Interviewer: Our starting design is an antibody Fv: VH: QITLKESGPTLVKPTQTLTLTCTFSGFSVDDEDVVISWIRQPPGKALEWLASIEDEDNKYYNPSLKSRLTVTKDTSKNQVVLTMTNMDPVDTATYYCARFTGPLDAYWGQGTLVTVSS VL: DIQMTQSPSSLSTSVGDRVTITCRASQDIIVALAWYQQKPGKAPKLLIHDAEWLQSGVASRFSGSGSGTDFTFTISSLQPEDVATYFCQQLKSDPWTFGQGTKLEIK

Its target is UPF0235 protein DMENIID0002_01370: MQYMSKIFNYNPNKKLAIIALKVKANAKTNKIGEFVIINNQYHLKLSIKAVPKDGKANDAIVNFLSKEWKICKNNFEIILGHTNILKLLAIKNIELDYLNLHLKHYIHKIEV

How does the design sit?

Designer: Every structure and binding verdict here is a prediction from a modelled interface, not a measurement. Numbering runs sequentially along each chain; HC and LC mark the binder's heavy and light chains, and unmarked residues are the target's.

HC Phe100, LC Gln89 and LC Trp96 gather around His82 in a target loop, while HC Glu54 and HC Tyr60 hydrogen-bond to nearby Asn84. HC Pro103, in CDR-H3, lies against the Leu86–Leu88 strand. LC Lys92 forms a salt bridge with Glu77, as does LC Glu52 with Lys14.

Interviewer: Does HC p.Val29Leu/LC p.Ile30Gly cost us anything in binding?

Designer: Yes, a great deal of predicted binding is lost. LC Ile30 rests against Glu77, and glycine has no side chain to take its place; HC Val29 has no lasting contact. The candidate cannot be placed reliably, so blaming lost packing is an inference.

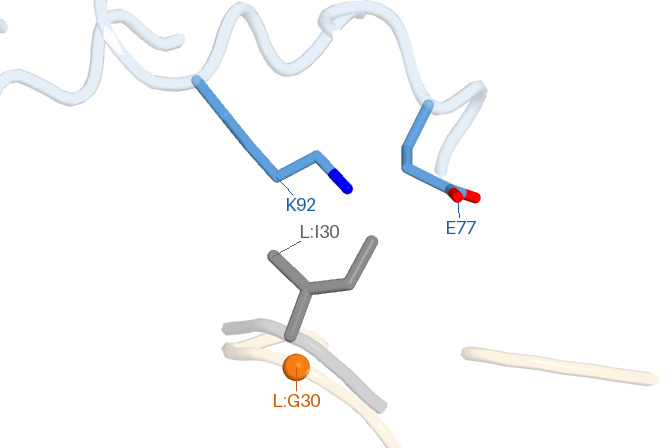
LC p.Ile30Gly with the target's Glu77 and Lys92, showing the old side chain in gray, the new in orange and target residues in blue. Throughout, dashed lines are the polar contacts of just the one model drawn; a bond that most other predictions lack is treated as absent in the text.

Interviewer: Following HC p.Phe100Asn/LC p.Gln89Ser/LC p.Lys92Ala, how does the binder compare with the incumbent?

Designer: It is predicted to bind far worse. Its placement is uncertain, but the swaps plausibly strip aromatic packing and a hydrogen bond from His82, and alanine cannot pair with Glu77's charge.

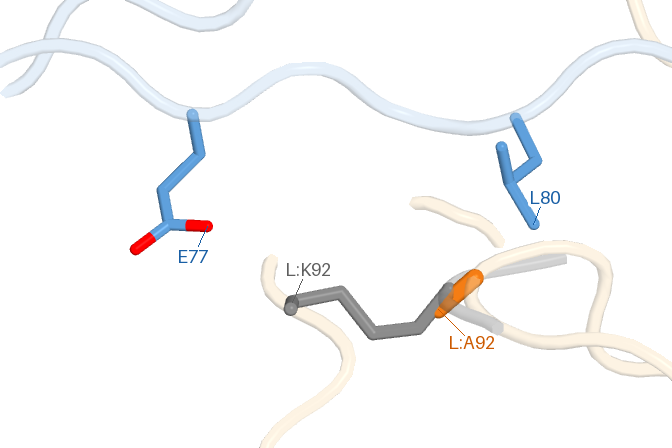
LC p.Lys92Ala with target Glu77 and Leu80.

Interviewer: Is this binder improved by HC p.Glu54Asn/LC p.Gln55His?

Designer: It appears not; computed binding worsens. HC Glu54 lies along Thr83–Ile85 and bonds to Asn84's backbone, whereas LC Gln55 makes no steady contact. A shorter, neutral asparagine may hold that loop poorly, though the new contacts are unresolved.

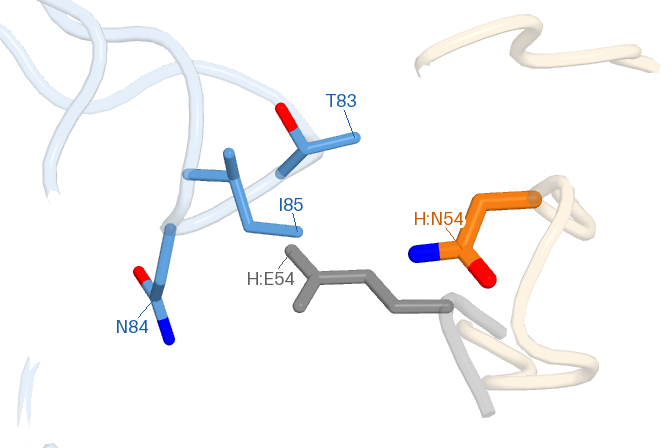
HC p.Glu54Asn with target Thr83, Asn84 and Ile85.

Interviewer: Could HC p.Pro103Leu/LC p.His49Ser/LC p.Asp94Trp weaken the interaction?

Designer: Yes, it is expected to weaken sharply. HC Pro103 covers the strand and bonds to His82 backbone to backbone; LC His49 and LC Asp94 only graze Asn9 and Leu80, respectively. Losing proline's rigidity or adding tryptophan's bulk could hurt, but no dependable structure decides between them.

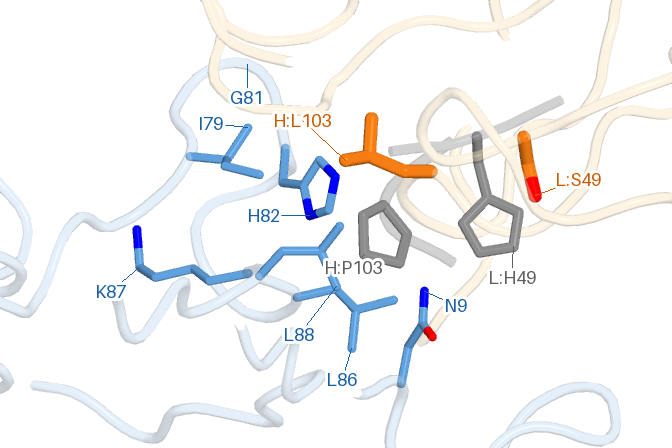
HC p.Pro103Leu/LC p.His49Ser with target Asn9, His82 and Leu86–Leu88.

Interviewer: What happens to affinity when HC p.Leu104Glu/LC p.Leu91Ile is introduced?

Designer: Predicted affinity falls. LC Leu91 touches His82 and shares a backbone hydrogen bond with Leu80, which isoleucine's branching near the backbone might disturb. HC Leu104 has no stable target contact, though a charge there could unsettle CDR-H3. The new arrangement is unclear.

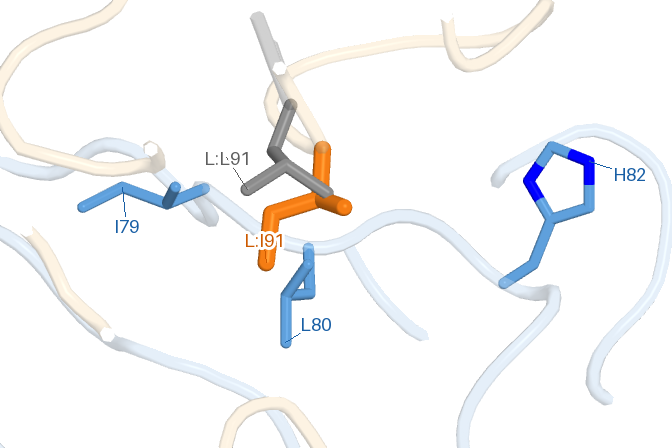
LC p.Leu91Ile with target Ile79, Leu80 and His82.

Interviewer: Does HC p.Glu54Tyr/LC p.Lys92Tyr cost us any binding?

Designer: Yes, the modelled loss is large. Bulky rings replace both the acid holding Asn84's backbone and the base paired with Glu77. They probably reproduce neither interaction, although the candidate has no trustworthy placement.

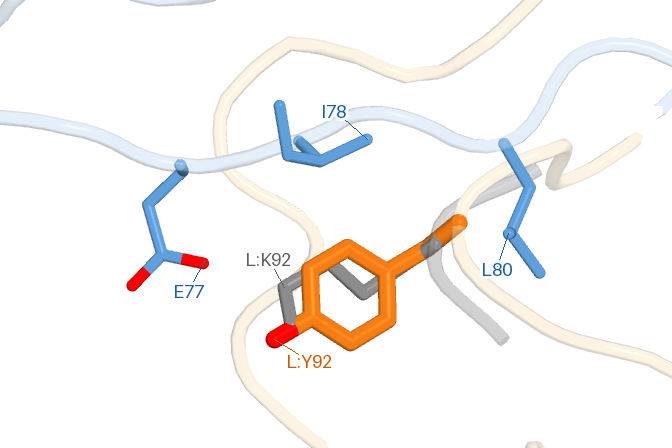
LC p.Lys92Tyr with target Glu77, Ile78 and Leu80.

Interviewer: Following HC p.Tyr60Phe/HC p.Ala106Val/LC p.Lys92Tyr, how does the binder compare?

Designer: It is predicted to bind worse, so the starting design remains the incumbent. Phenylalanine lacks the hydroxyl HC Tyr60 can offer Asn84, and Glu77 again loses its positive partner. HC Ala106 makes no regular contact. With the geometry unsettled, I cannot divide the blame.

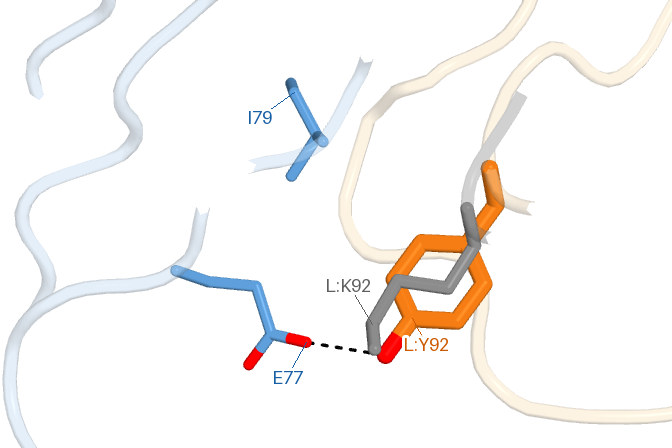
LC p.Lys92Tyr with target Glu77 and Ile79.

Interviewer: Is this binder improved by HC p.Asp57Glu/HC p.Gly102Thr/HC p.Pro103Ile?

Designer: It appears so; predicted binding improves, making this the incumbent. Where glycine only brushes Leu86, HC Thr102 lies against Leu86, Lys87 and Leu88. HC Ile103 gives up that strand and His82 for Gln41. HC Arg99 replaces HC Thr101 in bonding to Asn39, and LC Leu91 loses its Leu80 bond. HC position 57 has no steady contact either way, so the rearranged CDR-H3 is the likelier cause, though no swap is isolated.

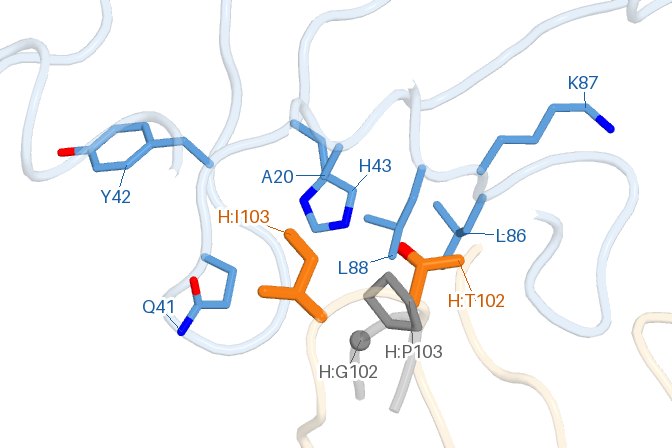
HC p.Gly102Thr/HC p.Pro103Ile with target Gln41, His43 and Leu86–Leu88.

Interviewer: Could HC p.Glu54Ser/LC p.Leu91Met weaken the interaction?

Designer: Yes, the prediction is weaker. HC Glu54 bonds to the backbone of Asn84 and Ile85; serine, apparently too short, loses contact. Bonds from HC Asn58 and HC Tyr60 to Asn84 also vanish. LC position 91 only skims Ile79 and Leu80 with either side chain.

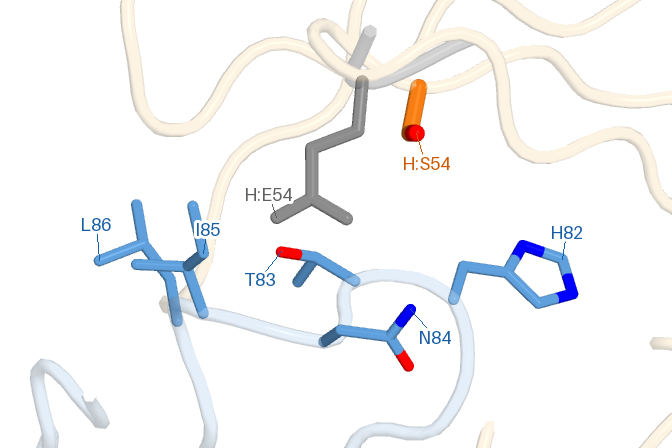
HC p.Glu54Ser with target His82 through Leu86.

Interviewer: What happens to affinity with HC p.Ile103Tyr/HC p.Asp105Ser?

Designer: Computed affinity falls steeply. HC Ile103 sits against Gln41, and HC Asp105 just reaches Asn39. Tyrosine may be too large for the space, but there is no reliable complex to confirm that.

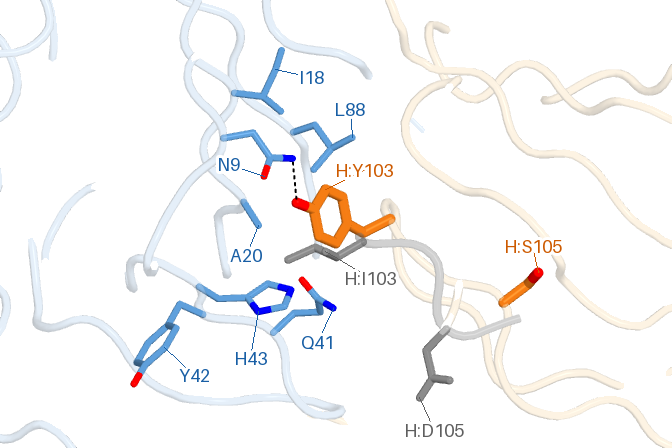
HC p.Ile103Tyr/HC p.Asp105Ser with target Ala20, Gln41, His43 and Leu88.

Interviewer: Does HC p.Asp33Gly/HC p.Ile103Pro/LC p.Ile30Asn cost us anything?

Designer: No, it gains predicted binding and becomes the incumbent. LC Asn30 keeps the Ile79 contact and turns simple packing against Glu77 into a hydrogen bond, plausibly because an amide suits a carboxylate better. HC Pro103 stays against Gln41. HC Gly33 drops aspartate's Ile38 contact, while HC Glu32 reaches Ile85 and LC Trp96 bonds to His82. The credit belongs to the combination.

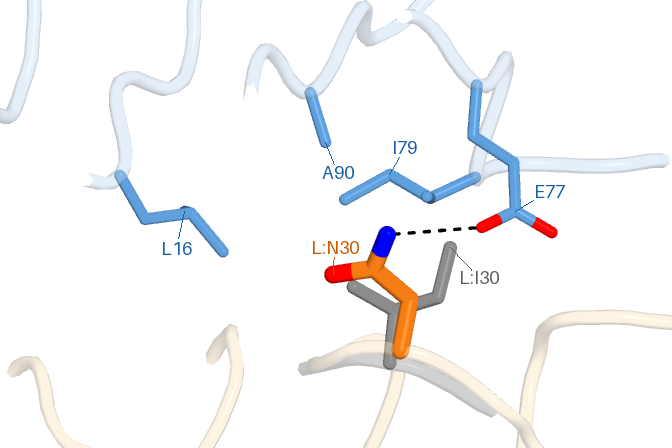
LC p.Ile30Asn with target Leu16, Glu77, Ile79 and Ala90.

Interviewer: Following HC p.Ser52Trp/LC p.Asn30Gly/LC p.Lys92Thr, how does the binder compare with the incumbent?

Designer: It is expected to bind far worse. The swaps remove the side chains that give Glu77 its hydrogen bond and salt bridge. Tryptophan may also crowd His82, to which the small HC Ser52 bonds. That is inference, since this candidate's position is ill defined.

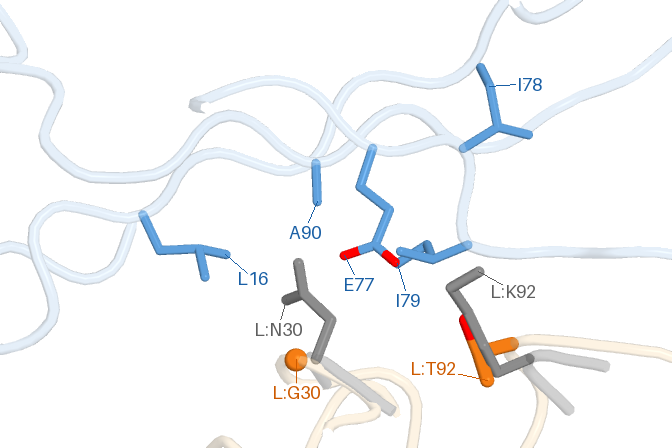
LC p.Asn30Gly/LC p.Lys92Thr with target Leu16, Glu77 and Ile79.

Interviewer: Is this binder improved by HC p.Tyr60Leu/HC p.Arg99Leu/HC p.Leu104Val?

Designer: It appears not; modelled binding worsens greatly. HC Leu60 still touches His82, and HC Val104 gains contact with Gln41. However, HC Leu99 loses arginine's bond to Asn39, HC Glu54 releases Asn84, and HC Glu32 leaves Ile85. The nonpolar replacements seemingly cannot make up for those losses.

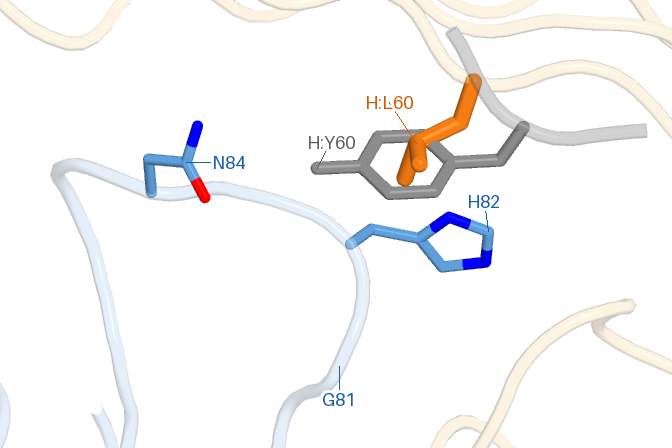
HC p.Tyr60Leu with target Gly81, His82 and Asn84.

Interviewer: Could HC p.Ser52Gly/HC p.Glu54Asp weaken the interaction?

Designer: Yes, severely, by prediction. Glycine removes the hydroxyl available to His82. Aspartate keeps HC Glu54's charge but is a carbon shorter, so it may miss the backbone of Asn84 and Ile85. No convincing arrangement emerges to check either idea.

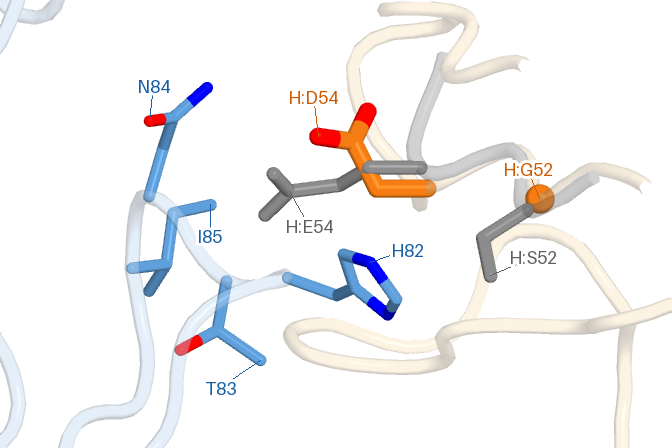
HC p.Ser52Gly/HC p.Glu54Asp with target His82 through Ile85.

Interviewer: What happens to affinity when HC p.Tyr60His/HC p.Thr102Ile is introduced?

Designer: Predicted affinity rises greatly, and this candidate takes over. HC Ile102 keeps threonine's backbone bond to His43 and its contacts with Leu86 and Leu88. It gives up the side-chain bond to His43 but extends to Leu80, Asn84 and Lys87, suggesting that this leucine-rich patch suits a hydrophobic side chain.

HC His60 trades contact with His82 for a hydrogen bond to Thr83. HC Glu54 also switches its bonding to Thr83, while the backbones of HC Gly33 and HC Glu32 engage Asn84 and Asn39, respectively. Either swap, or both, could drive the gain.

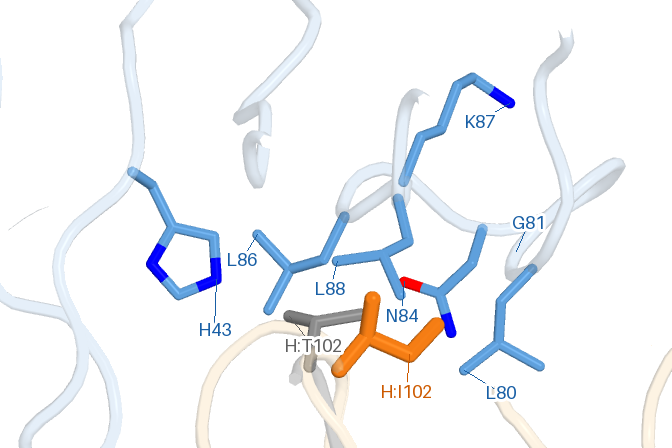
HC p.Thr102Ile with target His43, Leu80, Asn84 and Leu86–Leu88.

Interviewer: Which design ranks highest overall?

Designer: That one, with a confidently modelled interface and far better predicted binding than the start. It carries HC p.Asp33Gly/HC p.Asp57Glu/HC p.Tyr60His/HC p.Gly102Ile/LC p.Ile30Asn: VH: QITLKESGPTLVKPTQTLTLTCTFSGFSVDDEGVVISWIRQPPGKALEWLASIEDEENKHYNPSLKSRLTVTKDTSKNQVVLTMTNMDPVDTATYYCARFTIPLDAYWGQGTLVTVSS VL: DIQMTQSPSSLSTSVGDRVTITCRASQDINVALAWYQQKPGKAPKLLIHDAEWLQSGVASRFSGSGSGTDFTFTISSLQPEDVATYFCQQLKSDPWTFGQGTKLEIK

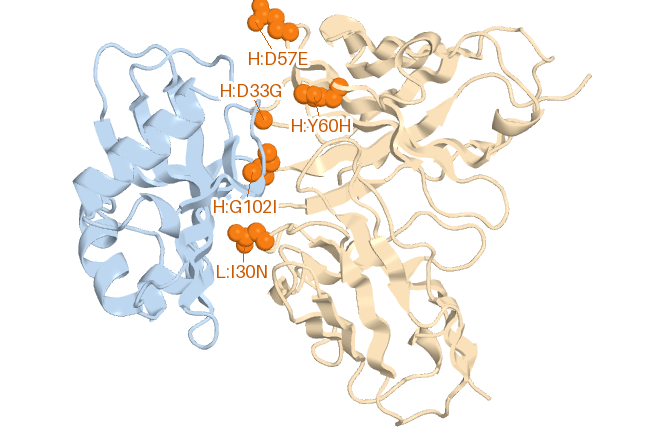
The final complex, with the target pale blue, the binder pale orange and side chains that differ from the start as orange spheres.

Interviewer: What does this target want from a binder?

Designer: The predictions favor a hydrophobic CDR-H3 tip surrounded by polar contacts. HC Ile102 covers the patch around Leu86 and Leu88, HC Pro103 meets Ala20 and Leu88, and their backbones bond to His43 and Gln41. At the Thr83–Ile85 loop, they favor hydrogen-bonding partners in HC Glu54 and HC His60, with little HC Gly33 alongside.

Target charges are best matched: Glu77 by LC Lys92 and the amide of LC Asn30, Lys14 by LC Glu52, and Lys22 by HC Glu32. LC Val31 on Leu16 and LC Trp53 on Asn9 and Tyr10 add packing, though neither is varied here.

The predictions disfavor replacing HC Glu54, HC Ser52 or LC Lys92, putting glycine at LC position 30, or placing tyrosine at HC position 103. Every candidate combines swaps, so these warnings are strongest where they recur, at HC Glu54 and LC Lys92.